Substitutions in a minibinder against a MarR family regulator

The target is a DNA-binding MarR family transcriptional regulator from Actinomycetes, or possibly one domain of it.

Target sequence: MTMRRENEAMRVFAALVRAVHAISQDGARELRTHGFTPAQYQLLVLVGADPGCRQHQLGEALGVTKSNVSMLITKLEAAGLLARVPEGAAYALHLTPEGAATVARLRPEHSRFIARRFADLDDDELACLKRLVDKLSDD

Starting binder sequence: DEEQEEVARQLDELLDEMERAFDADPDLPEEERQDFERRLAELLEKYAPQLIAFFVQLIEDDDEAREWFDQPRRRR

Predicted starting complex, target first:
């Protein structure tokens, strides 16, 4: 049944999308409990990784408008987490010590999001899922 | 952020609608399946920034972050 099989493939794909979406939502909720949006945290991480970067580089990396990046920078600067430092005709961005500490405090959570979502799978189910998903990635 | 929350809510609703439709009719007509596919693709395109932000949460250290920052961000 080609039609029924195509429907089942789409149904499985939707289930995979739902799983990734649910994990992403867990991450966003975790950040919110600490007072941050995903975009705010993303900006802090990128500035921490490239101290002295400029606003346009962040806009390109984040895929957002210049005004949205400027608003995020202003909010985080007001919160004492990053600073604009004059360099020539523009500003270089740096994390403050508090900003760096914030990133360091929040960063260790990545494996907890994944582990919590997979907690209901036993070892055989997890191995089976990995094997099946690998077939979808086969070049 | 309010826009991203709305996109996330719309994605939940579409996924629920798809699940109900496929549960009700395992032989769902091709045109209805293709309509779901188009609607999902549109929402996933809008959802991409949230996925990028989520992947940034998974970064373990500044070296990994630097590699991520230097990569093209136009696709996932």
């Amino acid at each position: 049944m080609t039609m029924r099989r195509e429907n089942e493939a789409m149904r499985v794909f939707a289930a995979l999308v739902r799983a990734v979406h649910a994990i992403s939502q867990d991450g966003a909720r975790e950040l919110r409990t600490h007072g941050f949006t995903p975009a705010q945290y993303q900006l802090l991480v990128l500035v921490g990784a490239d101290p002295g970067c400029r606003q346009h580089q962040l806009g390109e990396a984040l895929g957002v408008t210049k005004s949205n990046v400027s608003m995020l920078i202003t909010k985080l600067e007001a919160a004492g987490l990053l600073a604009r430092v004059p360099e020539g005709a523009a500003y270089a961005l740096h994390l403050t010590p508090e900003g760096a500490a914030t990133v360091a405090r929040l960063r260790p959570e990545h494996s907890r999001f994944i582990a919590r979502r997979f907690a209901d799978l036993d070892d055989d189910e997890l191995a089976c899922l990995k094997r099946l998903v690998d077939k979808l990635s086969d070049d | 952020d309010e826009e991203q929350e709305e996109v996330a809510r719309q994605l939940d609703e579409l996924l629920d609608e798809m699940e109900r439709a496929f549960d009700a009719d395992p032989d769902l007509p091709e045109e209805e399946r293709q309509d779901f596919e188009r609607r999902l693709a549109e929402l996933l395109e809008k959802y991409a920034p949230q996925l990028i932000a989520f992947f940034v949460q998974l970064i373990e250290d500044d070296d990994e972050a630097r590699e991520w920052f230097d990569q093209p961000r136009r696709r996932r």

All structures and effects on binding here are computed rather than measured, and reflect how a structure prediction model judges the interface.

The first mutant changes binder Ile52 to Asn and Arg76 to Asn. Ile52, in helix 2, grazes target Gln42, while the terminal Arg76 has no lasting contact. The modelled interface improves, and this mutant becomes the incumbent, the design on which further substitutions are made. Neither asparagine adds a contact, although binder Phe22 gains a backbone hydrogen bond with target Arg11 and binder Arg73 settles against target Glu60. Any benefit seems indirect.

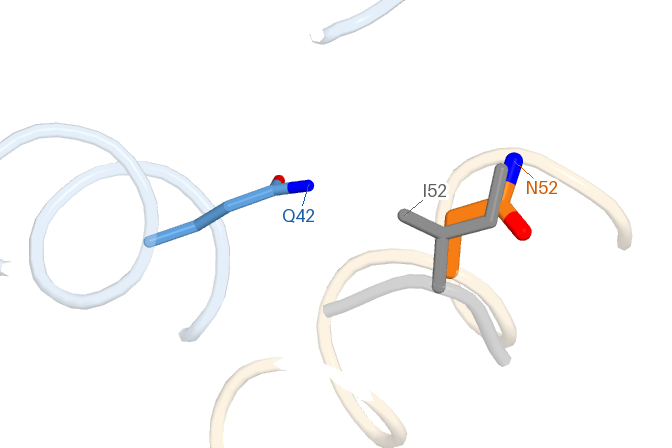
Binder Ile52 to Asn beside target Gln42, with the old side chain gray, the new one orange and target residues blue. Dashes in these pictures mark polar contacts in a single prediction; the text goes by what most predictions agree on, which may be fewer bonds.

Next come Tyr47 to Leu and Phe69 to Trp. Tyr47, in helix 2, hydrogen-bonds to target His21 and Ser24. Phe69, in helix 3, nestles among target Leu46, Asp50, Cys53, Gln57, Leu58 and Ala61. The pair is expected to hurt greatly and is dropped. Leu47 only brushes His21, and Trp69 holds no stable contact, suggesting that an indole is too large for the phenyl ring's pocket.

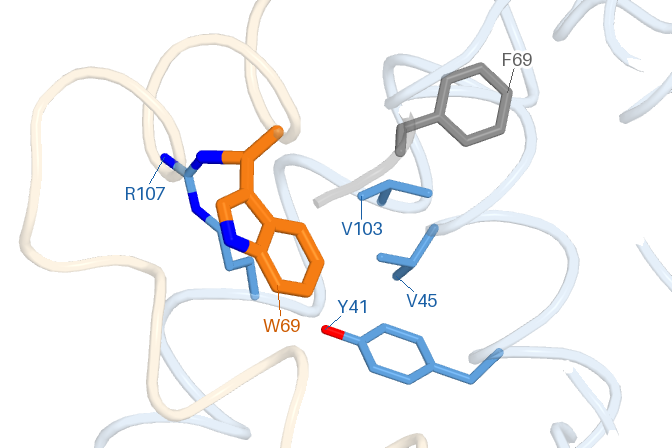
Phe69 to Trp, with the old binder laid onto the new pose, and target Tyr41, Val45, Val103 and Arg107.

Pro26 to Asp is combined with Leu58 to Gly. Pro26, in the first loop, has a backbone hydrogen bond with target Asn7, and binder Leu58, ending helix 2, rests on target His110 and Ile114. The modelled interface deteriorates sharply, so the incumbent stands. Those contacts fade, the pose shifts, and binder Gln57 lets go of target Gly27 and Leu31. Both substitutions loosen the backbone, which may be the cause.

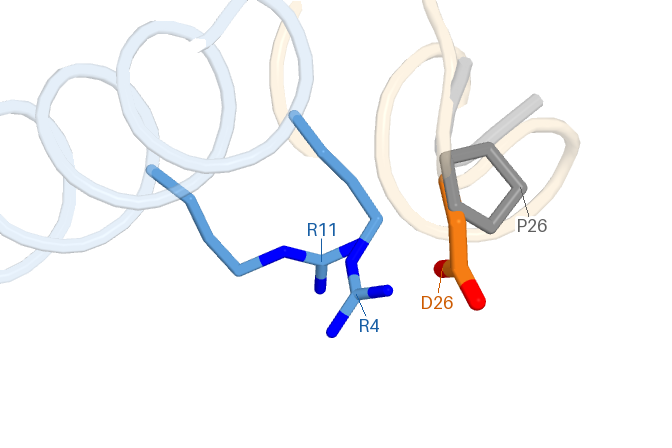
Pro26 to Asp, with target Arg4 and Arg11.

Another mutant carries Leu28 to Lys and Tyr47 to Ser. Loop residue Leu28 has a backbone hydrogen bond with target Asn7, and Tyr47 engages target His21 and Ser24. Predicted binding is about the same, and neither is kept. Lys28 preserves the backbone bond, while Ser47 scarcely reaches His21, which binder Gln4 and Val7 now contact. The tyrosine appears dispensable, pointing to Trp69 as the likelier source of the earlier loss.

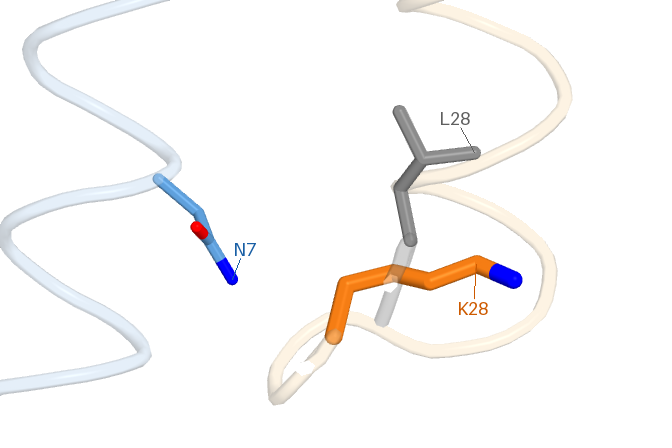
Leu28 to Lys, with target Asn7.

Phe22 to Ser comes with Ala65 to Lys. Phe22, in helix 1, lies across target Asn7, Met10 and Arg11, and Ala65, in helix 3, skims target Val45, Leu46 and Ala49. This mutant is expected to hurt badly and is discarded. Ser22 retains only the packing on Arg11, and Lys65 meets Ala49 but brings its positive charge near target Arg107. Lost aromatic packing and charge repulsion could both contribute.

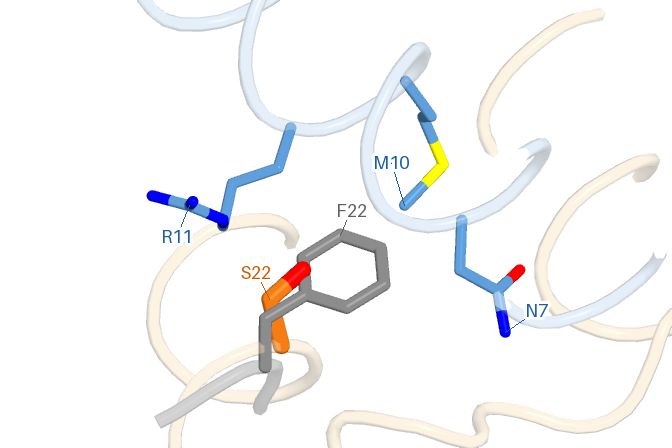
Phe22 to Ser, with target Asn7, Met10 and Arg11.

The following mutant takes Glu19 to Gln and Leu28 to Ser. Glu19, in helix 1, forms a salt bridge with target Arg18, and Leu28 has its backbone bond with target Asn7. The modelled interface deteriorates, and the incumbent stays. Ser28 keeps that bond, but Gln19 loses the bridge and merely grazes target Arg11. Removing an acid from beside these arginines is the more plausible cause.

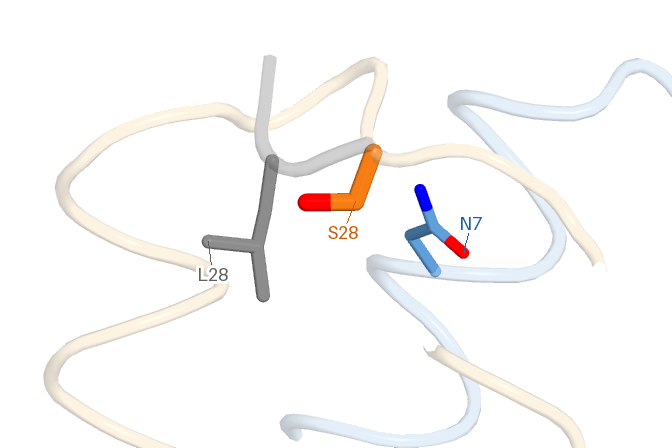
Leu28 to Ser, with target Asn7.

Glu19 to Asp alters the same salt bridge partner, alongside Ala53 to Tyr in helix 2, where the alanine sits against target Pro38 and Gln42. Together they are expected to hurt, and are set aside. Asp19 still pairs with target Arg18, and Tyr53 extends to target Ala39 and Leu62, but binder Tyr47 loses target Ser24 and binder Gln57 loses target Tyr41. The bulky ring may gain its contacts by displacing its own helix, though the shorter acid could also matter.

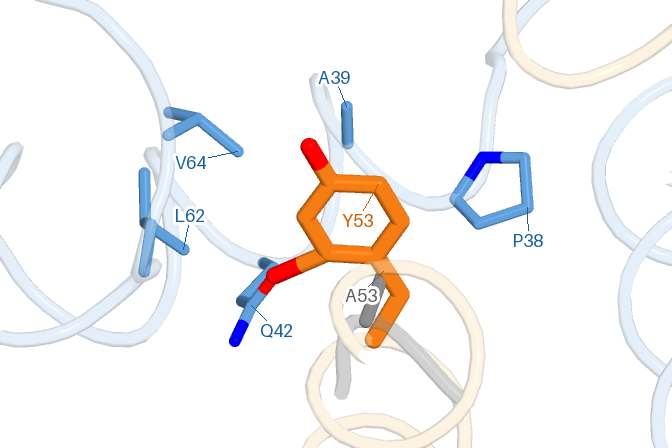
Ala53 to Tyr, with target Pro38, Ala39, Gln42, Leu62 and Val64.

Phe55 to Glu is paired with Glu60 to Pro. Phe55, in helix 2, has no persistent contact, while binder Glu60, in the second loop, hydrogen-bonds to target His110. The pair is expected to help and is carried forward. Glu55 stays off the target and Pro60 just brushes target Arg107. Elsewhere, binder Arg66 trades a hydrogen bond to target Ala49 for a salt bridge with target Asp50. Proline may steady the loop leading to helix 3, but its effect cannot be separated from that of Glu55.

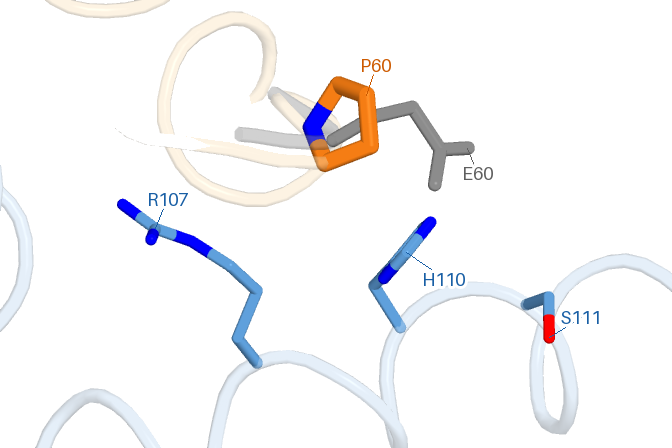
Glu60 to Pro, with target Arg107, His110 and Ser111.

The next substitutions are Glu5 to Trp and Asp61 to Glu. Glu5, early in helix 1, forms a salt bridge with target Arg32, and loop residue Asp61 lightly touches target Arg107. The modelled interface deteriorates severely, and both are rejected. Trp5 lies against Arg32 and Glu61 gains a bridge to Arg107, yet binder Tyr47, Ala53 and Phe54 lose contacts with target Ser24, Gln42 and Phe113, respectively. The new bridge apparently cannot offset a disturbed helix 2.

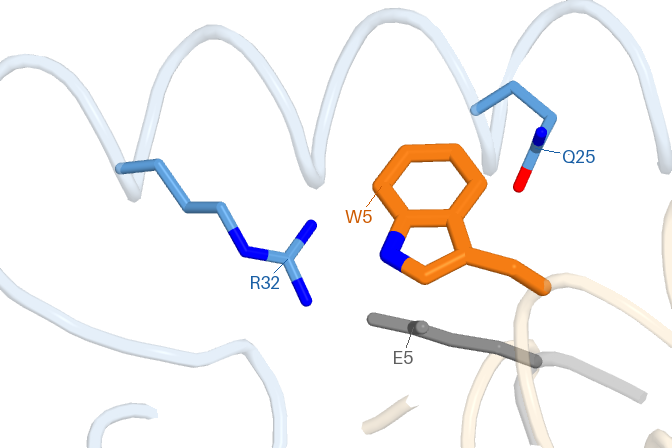
Glu5 to Trp, with target Gln25 and Arg32.

Leu44 to Ile and Phe54 to Tyr both fall in helix 2. Leu44 grazes target Val17, and Phe54 fits against target Ile23, Ser24 and Phe113. The combination is expected to hurt and is not retained. Ile44 reaches target Phe13, but Tyr54 keeps only Ser24. Its hydroxyl is probably unwelcome on this largely nonpolar surface.

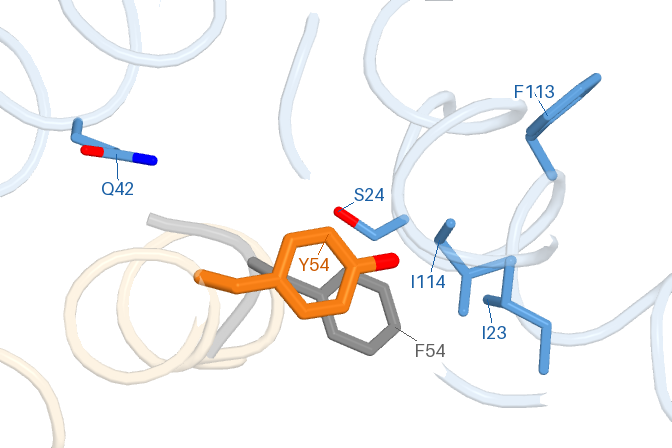
Phe54 to Tyr, with target Ile23, Ser24, Gln42, Phe113 and Ile114.

Phe54 to Tyr appears again with Gln50 to His, at a helix 2 position in slight contact with target Gln25. Here too the modelled interface deteriorates, leaving the incumbent in place. His50 finds no steady partner, and Tyr54 again loses target Ile23 and Phe113. The same pattern with different companions implicates the tyrosine, although it is never tested alone.

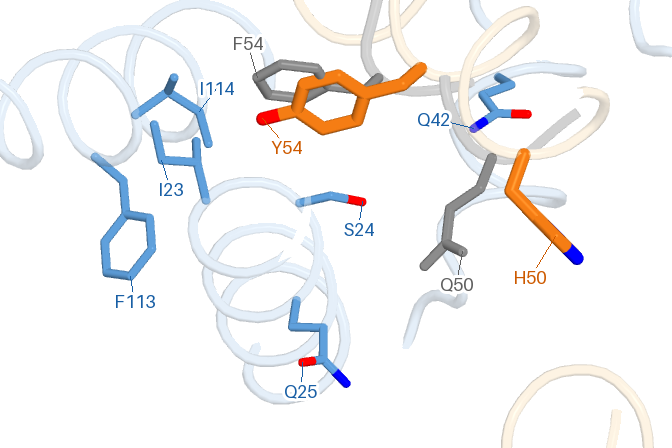
Phe54 to Tyr and Gln50 to His, with target Ile23, Ser24, Gln25 and Phe113.

Leu28 to Gly accompanies Phe69 to Tyr. Leu28 makes its backbone bond with target Asn7, and Phe69 fills the pocket around target Leu46, Leu58 and Ala61. This mutant is expected to hurt greatly and is dropped. Gly28 keeps the bond, whereas Tyr69 holds on to Leu46 alone. Taken with the tryptophan result, this suggests a pocket with little room beyond a plain phenyl ring.

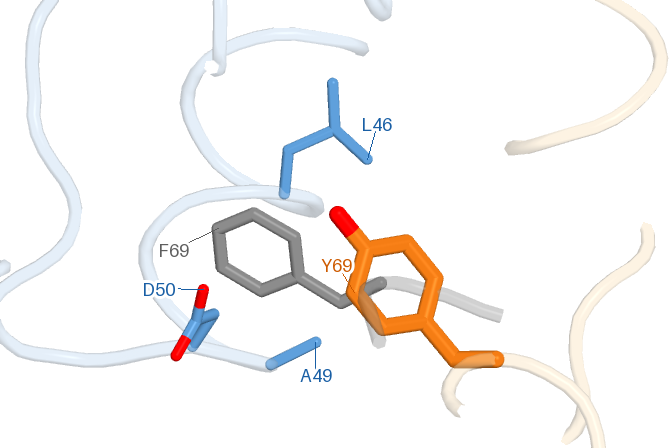
Phe69 to Tyr, with the old binder laid onto the new pose, and target Leu46, Ala49 and Asp50.

Asp27 to Asn and Glu30 to Leu lie where the first loop joins helix 2. Asp27 forms a salt bridge with target Arg4, and Glu30 skims target Met3. The modelled interface is essentially unchanged in quality, and the incumbent remains. Both new residues make only glancing contacts, so this bridge at the rim seems to contribute little.

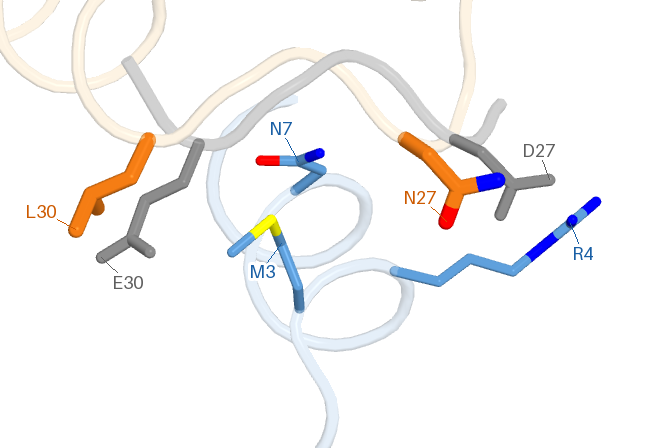
Asp27 to Asn and Glu30 to Leu, with target Met3, Arg4 and Asn7.

Ile59 to Leu is tried with Pro72 to Ala. Ile59, in the second loop, has a backbone hydrogen bond with target Arg107, and Pro72, in helix 3, has no lasting contact. The modelled interface improves, making this the new incumbent. Leu59 keeps the bond and Ala72 settles on target Ala61. Binder Val56 and Asp62 now meet target Leu46 and Ala49, and binder Arg73 forms a salt bridge with target Asp50. Removing proline may let helix 3 lie more snugly, though Leu59 could share the credit.

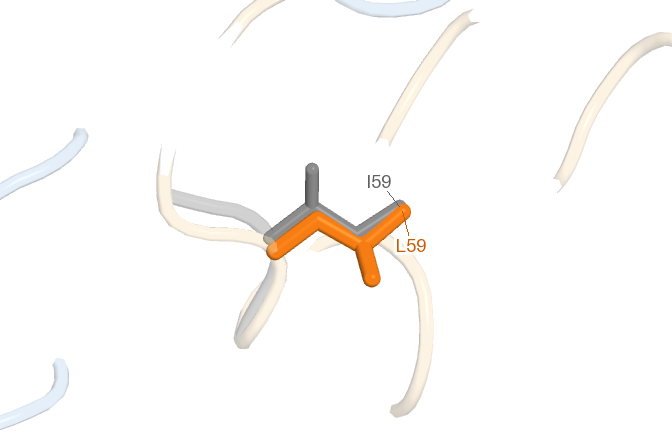
Ile59 to Leu, with no target residue close enough to be drawn.

Leu51 to Pro and Asp62 to Ser follow. Leu51, within helix 2, brushes target Val20, while Asp62, starting helix 3, rests on target Ala49 and pairs with target Arg107. They are expected to hurt severely and are discarded. Pro51 has no steady contact, Ser62 loses the salt bridge, and binder Ala53 and Phe54 both give up packing. A helix distorted by proline, the missing charge, or both could be responsible.

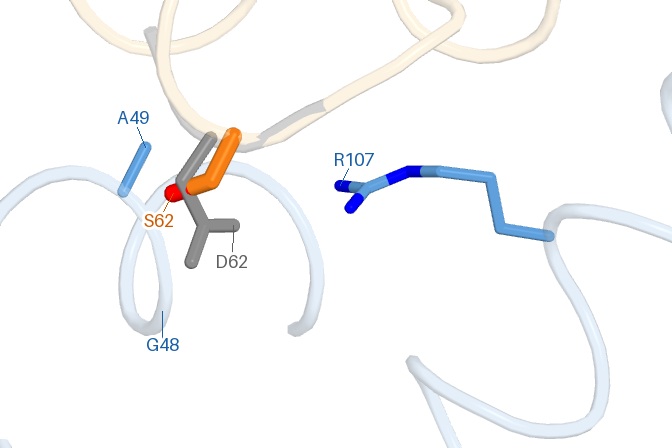
Asp62 to Ser, with target Gly48, Ala49 and Arg107.

Val7 to Thr, in helix 1, and Arg75 to Asn, in the tail, replace residues with no stable hold on the target. No appreciable effect on binding is predicted, and neither is adopted. The new residues are equally unengaged, which probably explains the result.

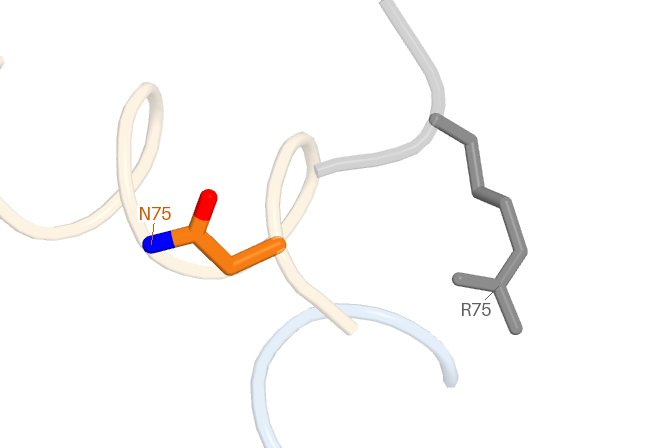
Arg75 to Asn, with the old binder laid onto the new pose and no target residue near enough to draw.

Tyr47 to Lys is joined by Leu58 to Ser. Tyr47 hydrogen-bonds to target His21 and Ser24, and binder Leu58 now lies on target Phe113 and Ile114. The modelled interface holds level, so the incumbent stays. Lys47 keeps both bonds and adds one to target Gln25, while Ser58 bonds to target His110. These polar contacts may offset the lost packing. The earlier loss with Gly58 therefore seems to involve more than a missing leucine.

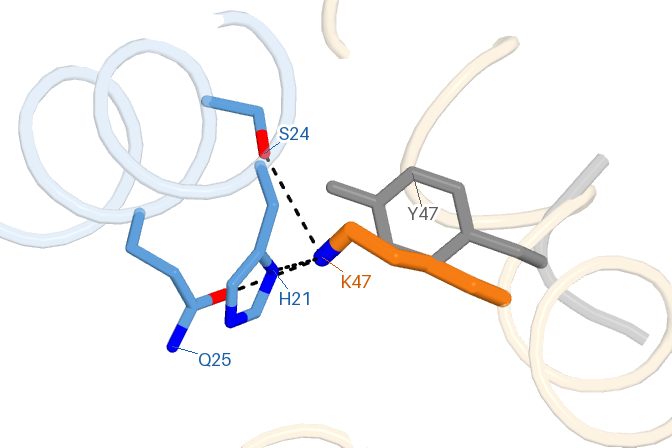
Tyr47 to Lys, with target His21, Ser24 and Gln25.

Another pairing is Asp27 to Leu with Arg33 to Lys. Asp27 bridges to target Arg4. Arg33, in helix 2, lies along target Glu6, Asn7 and Met10, with a salt bridge to the first and a hydrogen bond to the second. The mutant is expected to hurt and is rejected. Leu27 rests on Arg4, and Lys33 keeps both polar links but packs only against Met10. Binder Glu30 also comes near the like-charged Glu6. Since Asn27 was tolerated, losing arginine's broader packing is a likelier cause than losing the Arg4 bridge.

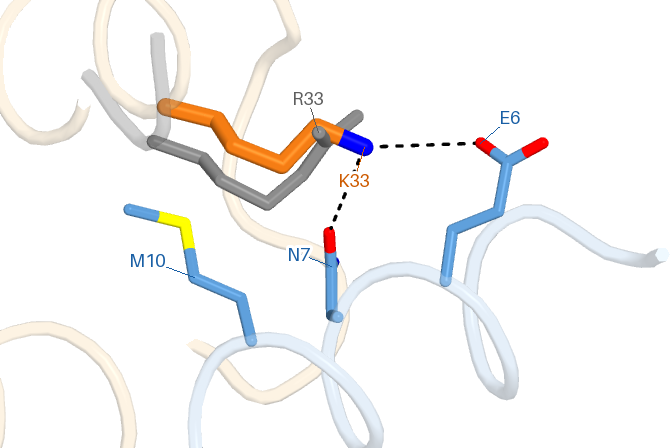
Arg33 to Lys, with target Glu6, Asn7 and Met10.

Glu5 to Gln is combined with Phe22 to Trp. Glu5 pairs with target Arg32, and Phe22 covers target Asn7, Met10 and Arg11. The pair is expected neither to help nor to hurt, and is not kept. Gln5 gives up its bridge, while Trp22 hydrogen-bonds to Asn7 and spreads over target Met10, Arg11 and Ala14. Binder Glu19 switches from target Arg18 to Arg11. This site appears open enough for a larger ring.

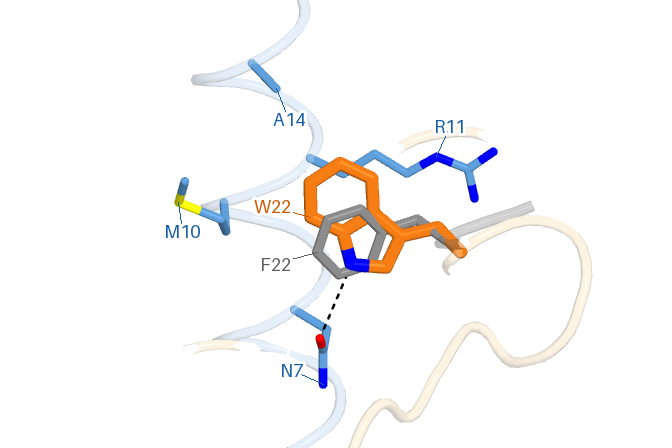
Phe22 to Trp, with target Asn7, Met10, Arg11 and Ala14.

The best design overall carries Ile52 to Asn, Phe55 to Glu, Ile59 to Leu, Glu60 to Pro, Pro72 to Ala and Arg76 to Asn. Its interface is modelled with confidence and is predicted to be far better than that of the start.

Final binder sequence: DEEQEEVARQLDELLDEMERAFDADPDLPEEERQDFERRLAELLEKYAPQLNAFEVQLLPDDDEAREWFDQARRRN

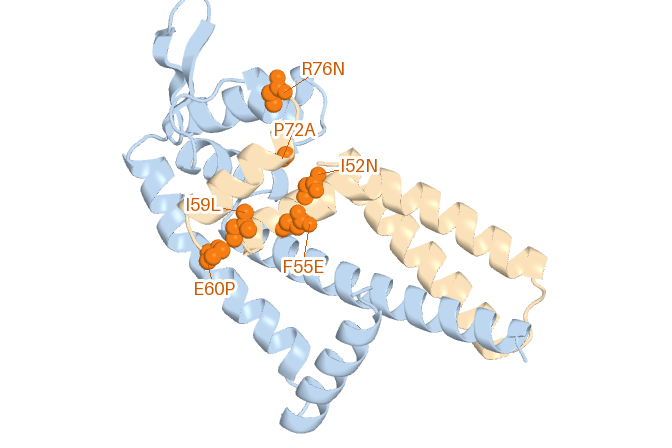
The whole final complex, with the target pale blue, the binder pale orange and the side chains that differ from the start as orange spheres.

Against this target, the predictions favor phenylalanine at binder positions 54 and 69, the first against target Ile23 and Phe113, the second in the pocket around target Leu46, Leu58 and Ala61. They also favor a large aromatic at binder position 22, a small residue at 53, and arginine at 33. Complementary charges surround these anchors, with binder Glu19 and Asp62 facing target Arg18 and Arg107, and binder Arg66 and Arg73 facing target Asp50. Binder positions 47 and 58 can accept some polar replacements, and the outlying salt bridges from positions 5 and 27 appear optional.

The predicted gains come from substitutions that leave the anchors intact, including proline in the second loop and its removal from helix 3. The predictions disfavor tyrosine at 54 or 69, tryptophan at 69, serine at 22, bulk at 53, a positive charge beside target Arg107, and proline or glycine at the helix 2 positions tried. Because every mutant carries two substitutions, each of these preferences remains an inference.